Engineer: What is the target?

Analyst: It is a bacterial SpoVG family protein, or possibly one domain of it, and the binder is a nanobody.

Engineer: Here is the target sequence: MDISEVRIRPVKGAGRMRAFASIVFGGQFVVHELKVVEGAEGRMFVAFPSKRAASGEYFDIAHPITAEARDRIQQAVLAAYRQQVGSVAAEQAG

The starting nanobody is: QVQLQESGGGLVQPGGSLRLSCAASGTILAFSQNGWYRQAPGKERELVASIRYNGIPFYAESVEGRFTISRDNVKNTLYLQMNSLKPEDTAMYYCRDYLSGSWGQGTQVTVSS

The two are predicted to dock like this:
């Protein structure tokens, strides 16, 4: 599973949601609607796309099925988020 | 090969409690959505409770407040704590792993005096 691109769209506000993300695998397959979320003590996580059924139950649409895949995706998304947020902050400051 | 093995069913009086277990192999429950379903004679199988990969539970209205779903990721086991049992809870209870689409063989719960 080769991550070829990560696209970040930061979200401004006081909530725990910090960004939306998209991942392109192998230049051939894209997953949208990943989210960068701030958890306890400022620790950041990646939330994966889900949908709500008529019953009210949520179903996950796309997610890793191994710890290795989850860790690789989370590392890539969070690294891209930090790089983009750092660039936006520096640009706004200066 | 995915295998799901339920246990913990039995005969209990109204107002009693039971804890169901579902031991899984060939799949990792922590990376899936999992649930408990039940089927009473002459009725369709219905969702009782489910738990998402991130631990957020969902309950059918008829059991909310009485039943608690949980998952032990170390033991790769799904649980259903059933309190304040009623005759209407009598059914065969099935574990489901949503990722694999697999079902267990079921464990019978009978609530009767």
């Amino acid at each position: 599973m080769d991550i070829s691109e990560v696209r970040i769209r930061p979200v401004k506000g006081a909530g725990r949601m910090r960004a939306f993300a998209s991942i392109v695998f192998g230049g051939q397959f894209v997953v949208h609607e990943l989210k960068v979320v701030e958890g306890a003590e400022g620790r950041m996580f990646v939330a994966f796309p889900s949908k709500r059924a008529a019953s009210g139950e949520y179903f996950d649409i796309a997610h890793p099925i191994t710890a290795e895949a989850r860790d690789r995706i989370q590392q890539a998304v969070l690294a891209a988020y930090r790089q983009q947020v750092g660039s936006v902050a520096a640009e706004q400051a200066g | 090969q995915v295998q799901l093995q339920e246990s913990g069913g039995g005969l209990v009086q109204p107002g009693g409690s039971l804890r169901l277990s579902c031991a899984a192999s060939g799949t990792i429950l922590a990376f899936s959505q999992n649930g408990w379903y039940r089927q009473a004679p002459g009725k369709e199988r219905e969702l009782v409770a489910s738990i998402r990969y991130n631990g957020i539970p969902f309950y059918a209205e008829s059991v909310e407040g009485r039943f608690t779903i949980s998952r032990d990721n170390v033991k790769n086991t799904l649980y259903l704590q059933m309190n304040s049992l009623k005759p209407e809870d009598t059914a065969m209870y099935y574990c489901r792993d949503y990722l694999s689409g697999s079902w267990g063989q079921g464990t019978q719960v009978t609530v009767s005096s």

Where is the site?

Analyst: It covers the target's strand residues Ser50 and Gly56 to Asp60, loop residues Phe48 and His63 to Thr66, and helix residues Ala67 and Arg70. Numbering is sequential along each chain, not an antibody scheme. Every structure and binding effect here is computed, not measured.

Engineer: Each trial is compared with the reference, the best design so far. What does Y53H do in CDR2?

Analyst: It is predicted to be harmless, ranking about level, and the reference stays. The binder's Tyr53 hydrogen-bonds to the target's Phe48 backbone and lies against Asp60. Histidine bonds to Asp60 instead and touches His63, plausibly an even exchange.

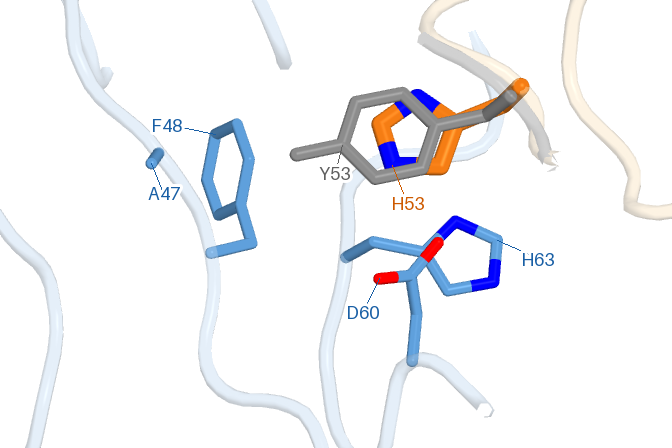
Y53H near the target's Phe48, Asp60 and His63, with the old side chain gray, the new one orange and target residues blue. Here and below, any dashes link polar atoms that lie close in one sampled model; the description keeps to bonds found in a majority of the models.

Engineer: And F58Q, also in CDR2?

Analyst: It ranks better and becomes the reference. The binder's Phe58 rests on the target's Ser55, Gly56 and Glu57, whereas glutamine lies against the target's Tyr58 and hydrogen-bonds to its backbone. An amide probably suits this exposed strand. The binder's Tyr53 also gains contact with the target's His63 and Pro64.

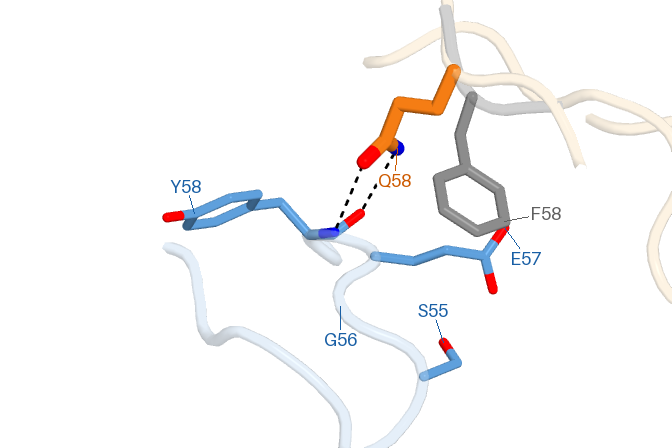
F58Q beside the target's Ser55, Gly56, Glu57 and Tyr58.

Engineer: What about R52K+L99F, in CDR2 and CDR3?

Analyst: The pair comes out far behind in the prediction, with no reliable placement on the target. In the reference, the binder's Arg52 forms a salt bridge with the target's Asp60, and its Leu99 touches the target's Ile65. Lysine keeps the charge but is shorter, and phenylalanine adds bulk. Either could be responsible.

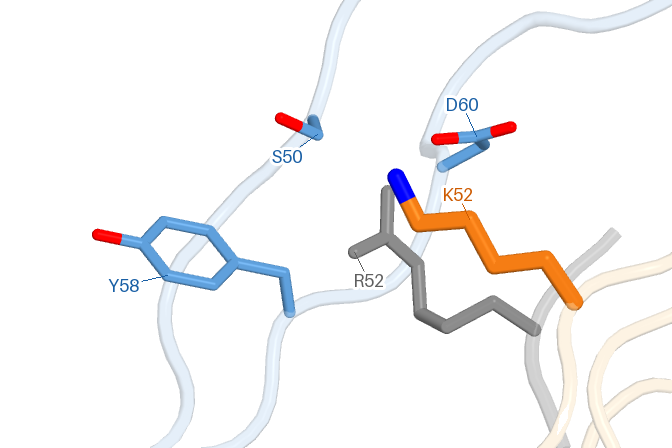
R52K near the target's Ser50, Tyr58 and Asp60.

Engineer: How does F31W fare in CDR1?

Analyst: It ranks worse. The binder's Phe31 covers the target's Ile65, Thr66, Ala67 and Arg70, and tryptophan adds Pro64. However, the binder's Gln33, Arg52 and Tyr53 each lose an interaction with the target's Asp60, which may outweigh the wider coverage.

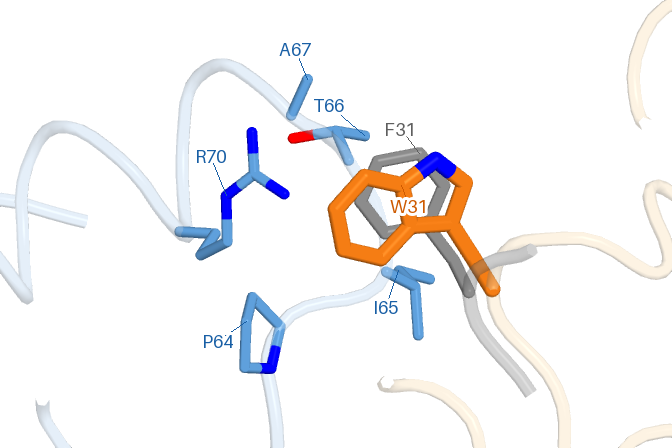
F31W against the target's Pro64 to Ala67 and Arg70.

Engineer: What happens with Q58L?

Analyst: The calculation strongly disfavors it and finds no convincing pose. Leucine cannot make glutamine's side-chain hydrogen bond to the target's Tyr58 backbone. Phenylalanine cannot either, yet it has a pose, so that loss is only a partial explanation.

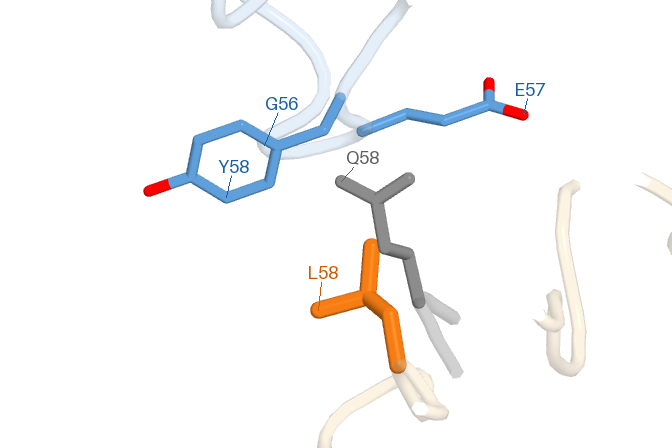
Q58L by the target's Gly56, Glu57 and Tyr58.

Engineer: And Y98R in CDR3?

Analyst: It outperforms the reference in silico and replaces it. The binder's Tyr98 has no lasting target contact by this stage. Arginine lies against the target's Phe59 and hydrogen-bonds to the Asp60 backbone, and its charge may suit this acidic strand. The framework's Tyr37 gains a hydrogen bond to the target's Glu57, though the binder's Leu99 leaves the target's Ile65.

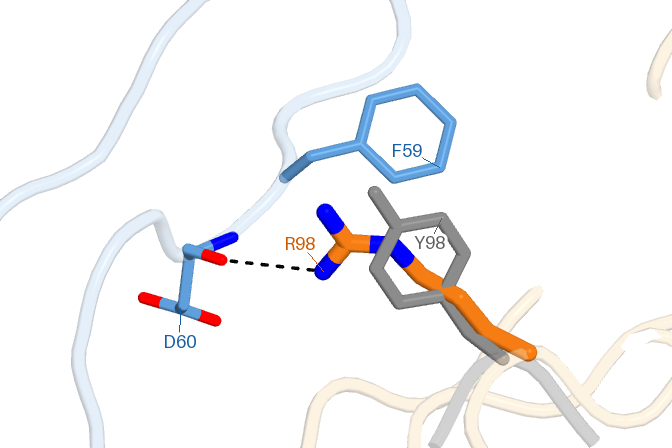
Y98R alongside the target's Phe59 and Asp60.

Engineer: What does F31Y give?

Analyst: It ranks far worse. Tyrosine keeps phenylalanine's contacts with the target's Ile65, Thr66 and Ala67 but loses Arg70. The added hydroxyl may fit poorly here, although so small a contact change hardly explains so large a drop.

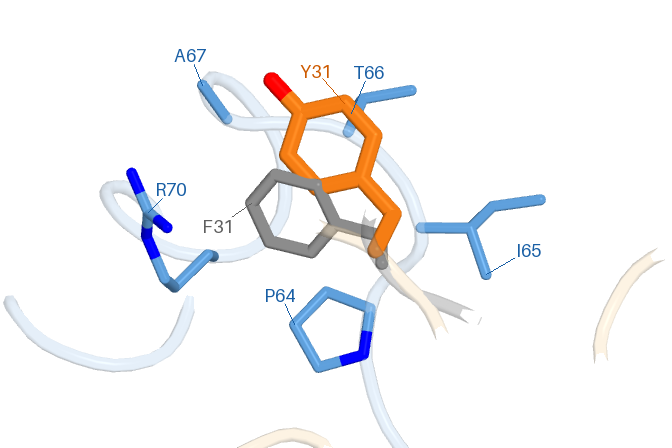
F31Y near the target's Pro64 to Ala67 and Arg70.

Engineer: How about F31W+L99I?

Analyst: This pair comes out ahead in the prediction and is carried forward. The binder's Trp31 adds the target's Pro64 to the patch phenylalanine covers. Its Ile99 only grazes the target's Ile65, where leucine has no steady contact. F31W alone ranks worse before Arg98 is present, so the difference could reflect that background, Ile99 or both. Neither edit can be credited separately.

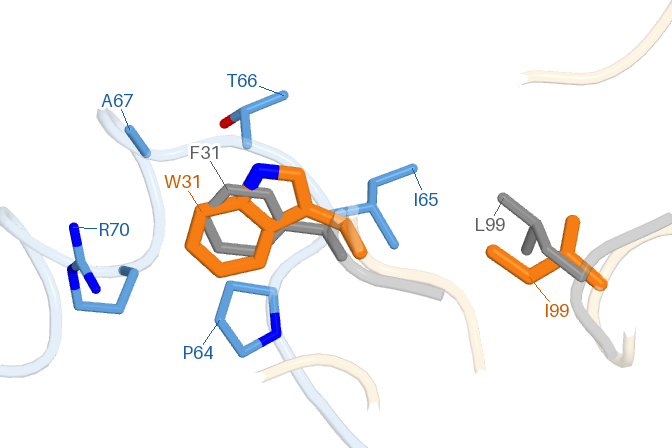
F31W+L99I with the target's Pro64 to Ala67 and Arg70.

Engineer: What does R52I do?

Analyst: It is predicted to be very harmful. Isoleucine touches the target's Tyr58 but cannot form the salt bridge to Asp60. The binder's Gln33 and Tyr37 also lose their hydrogen bonds to the target's Glu57. New backbone hydrogen bonds involving the binder's Tyr53 and Asn54 apparently do not compensate.

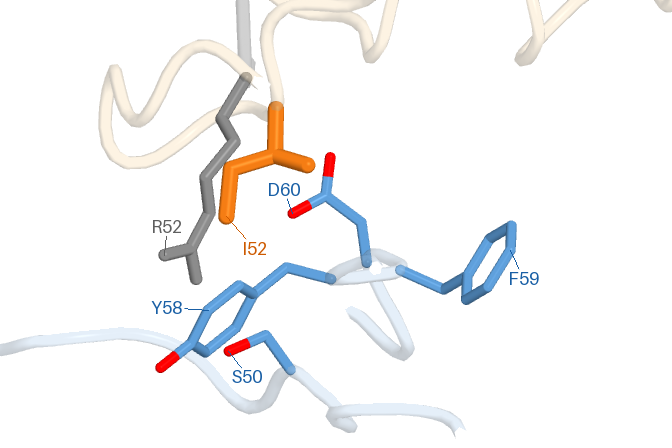
R52I among the target's Ser50, Tyr58, Phe59 and Asp60.

Engineer: And S50D+R52Y, both in CDR2?

Analyst: They underperform badly in silico, leaving the binding mode uncertain. The binder's Ser50 hydrogen-bonds to the target's Glu57, which would probably repel an aspartate, and tyrosine gives up the salt bridge to Asp60. Their separate effects are unknown.

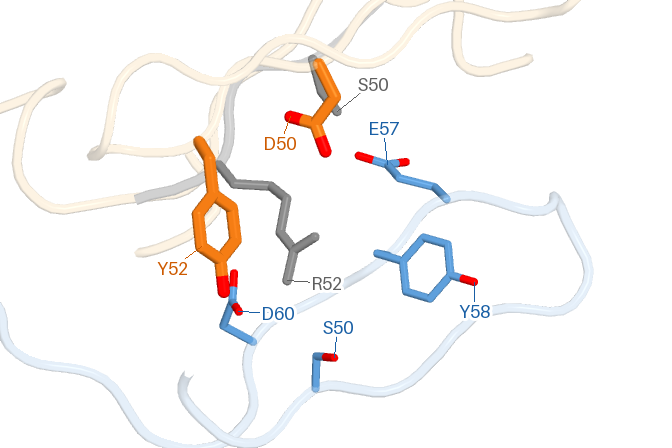
S50D+R52Y laid onto the earlier design's pose, near the target's Ser50, Glu57, Tyr58 and Asp60.

Engineer: Where does W31H land?

Analyst: It ranks worse. Histidine still meets the target's Ile65, Thr66 and Ala67, but loses Pro64 and Arg70. The smaller, more polar ring probably covers this patch less well.

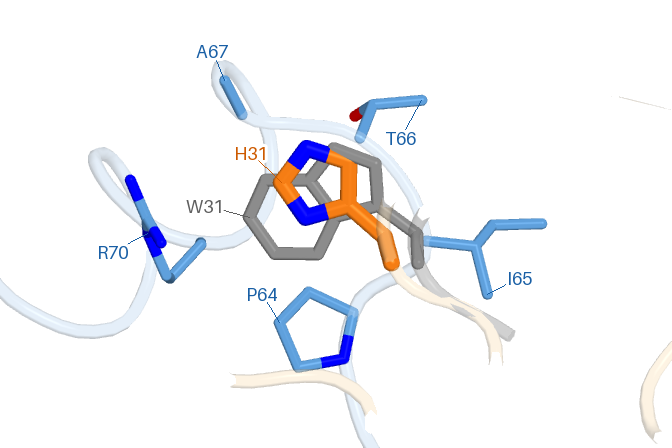
W31H facing the target's Pro64 to Ala67 and Arg70.

Engineer: What about W31V+Q58R?

Analyst: The calculation heavily disfavors the pair and cannot place it with confidence. Valine is far smaller than the ring covering the target's loop and helix, while arginine replaces the amide bonded to the target's Tyr58 backbone. Either might disrupt the fit.

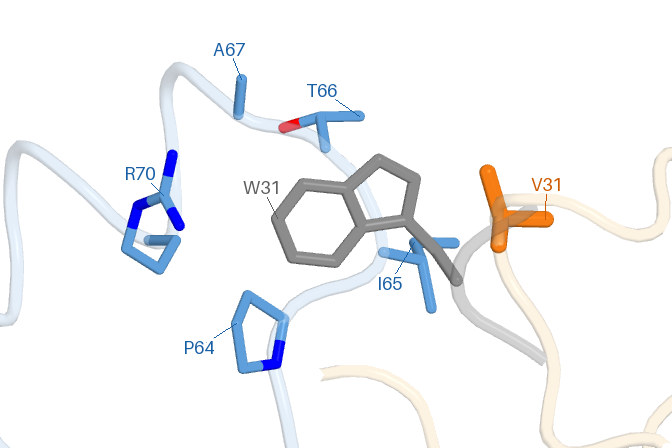
W31V laid onto the earlier design's pose, by the target's Pro64 to Ala67 and Arg70.

Engineer: And W31D?

Analyst: It falls far behind in the prediction. Of tryptophan's contacts, aspartate keeps only the target's Ile65, and it forms no salt bridge with Arg70. A short, charged side chain seems a poor match for this largely nonpolar surface.

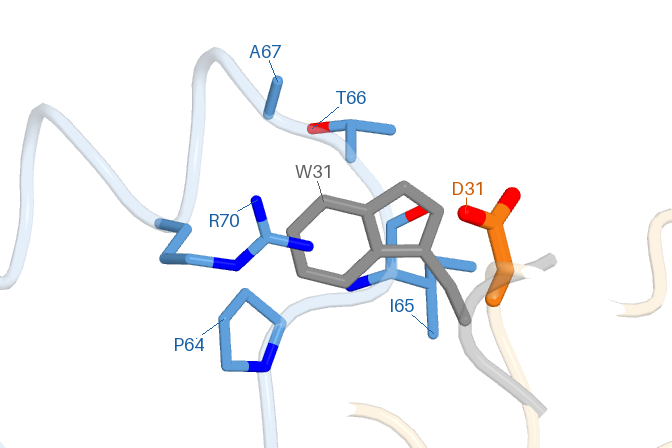
W31D near the target's Pro64 to Ala67 and Arg70.

Engineer: How does R52G+Q58R do?

Analyst: It ranks far worse, with no trustworthy pose. Glycine removes the side chain that pairs with the target's Asp60, and the binder's Gln58 is lost as well. An arginine elsewhere in CDR2 offers no rescue, though the blame cannot be divided.

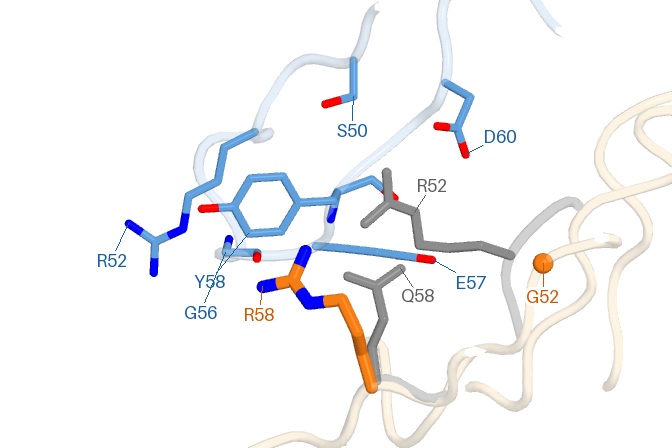
R52G+Q58R laid onto the earlier design's pose, near the target's Ser50, Arg52, Gly56 to Tyr58 and Asp60.

Engineer: What does R52N change?

Analyst: The edit is predicted to be severely harmful. Asparagine still touches and hydrogen-bonds to the target's Asp60, but the salt bridge goes. The binder's Trp31, Gln33 and Tyr37 also lose packing against the target's Pro64, Phe59 and Glu57, respectively. Together with isoleucine, this suggests that arginine's charge or reach matters.

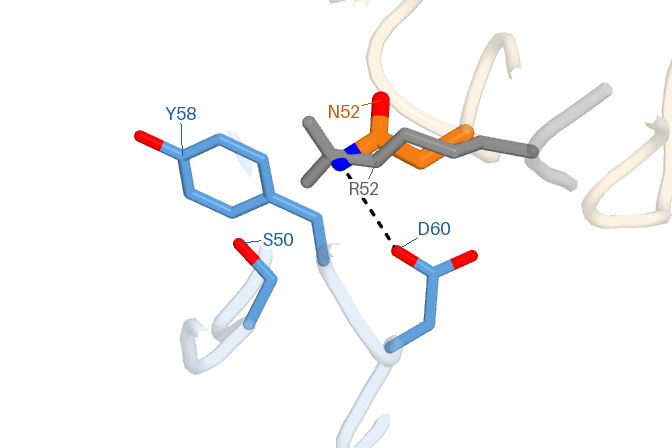
R52N by the target's Ser50, Tyr58 and Asp60.

Engineer: And W31L+Y53W?

Analyst: That combination greatly underperforms in silico, and no dependable complex emerges. Leucine offers less surface than the binder's Trp31, while tryptophan may crowd the space Tyr53 fills among the target's Phe48, Asp60, His63 and Pro64. Neither edit is tested alone.

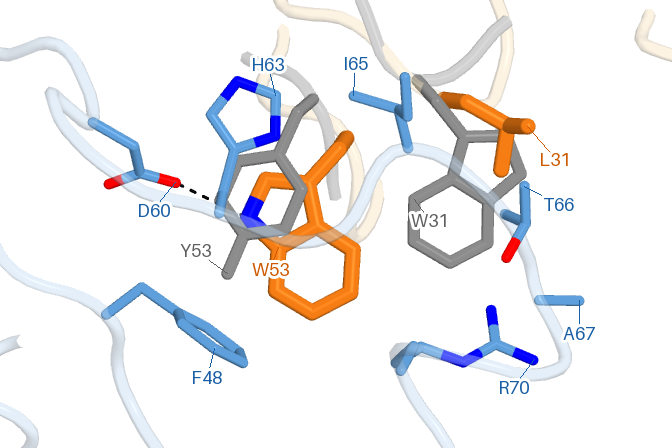
W31L+Y53W near the target's Phe48, Asp60, His63, Ile65 to Ala67 and Arg70.

Engineer: Which design is best overall?

Analyst: The one carrying F31W+F58Q+Y98R+L99I. It ranks far better than the start, and its predicted interface is moderately confident. Its sequence is: QVQLQESGGGLVQPGGSLRLSCAASGTILAWSQNGWYRQAPGKERELVASIRYNGIPQYAESVEGRFTISRDNVKNTLYLQMNSLKPEDTAMYYCRDRISGSWGQGTQVTVSS

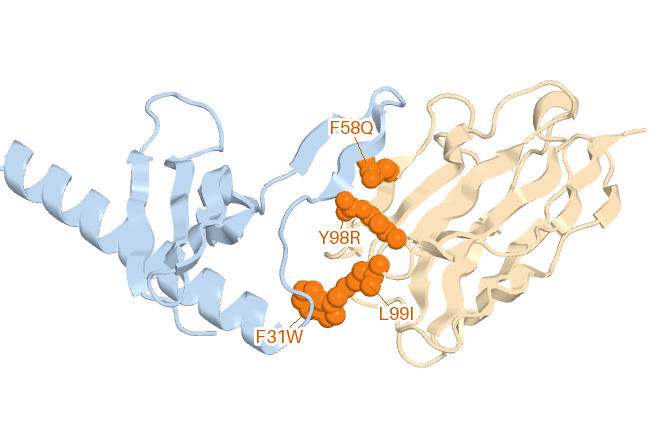
The final complex, with the target pale blue, the binder pale orange and side chains that differ from the start as orange spheres.

Engineer: What does this target want from a binder?

Analyst: The predictions favor polar and positive side chains along the target's Glu57 to Asp60 strand. The binder's Arg52 pairs with the target's Asp60, Arg98 meets Phe59 and the Asp60 backbone, and Gln58 bonds to the Tyr58 backbone. The binder's Gln33, Tyr37 and Ser50 all hydrogen-bond to the target's Glu57.

Over the target's loop and helix, they favor a large, mostly nonpolar ring at binder position 31 that reaches the target's Arg70: phenylalanine, or tryptophan when accompanied by Arg98 and Ile99. Binder position 53 accepts tyrosine or, in the starting background, histidine.

They argue against tyrosine, histidine or aspartate at binder position 31, leucine at 58, and giving up the arginine at 52.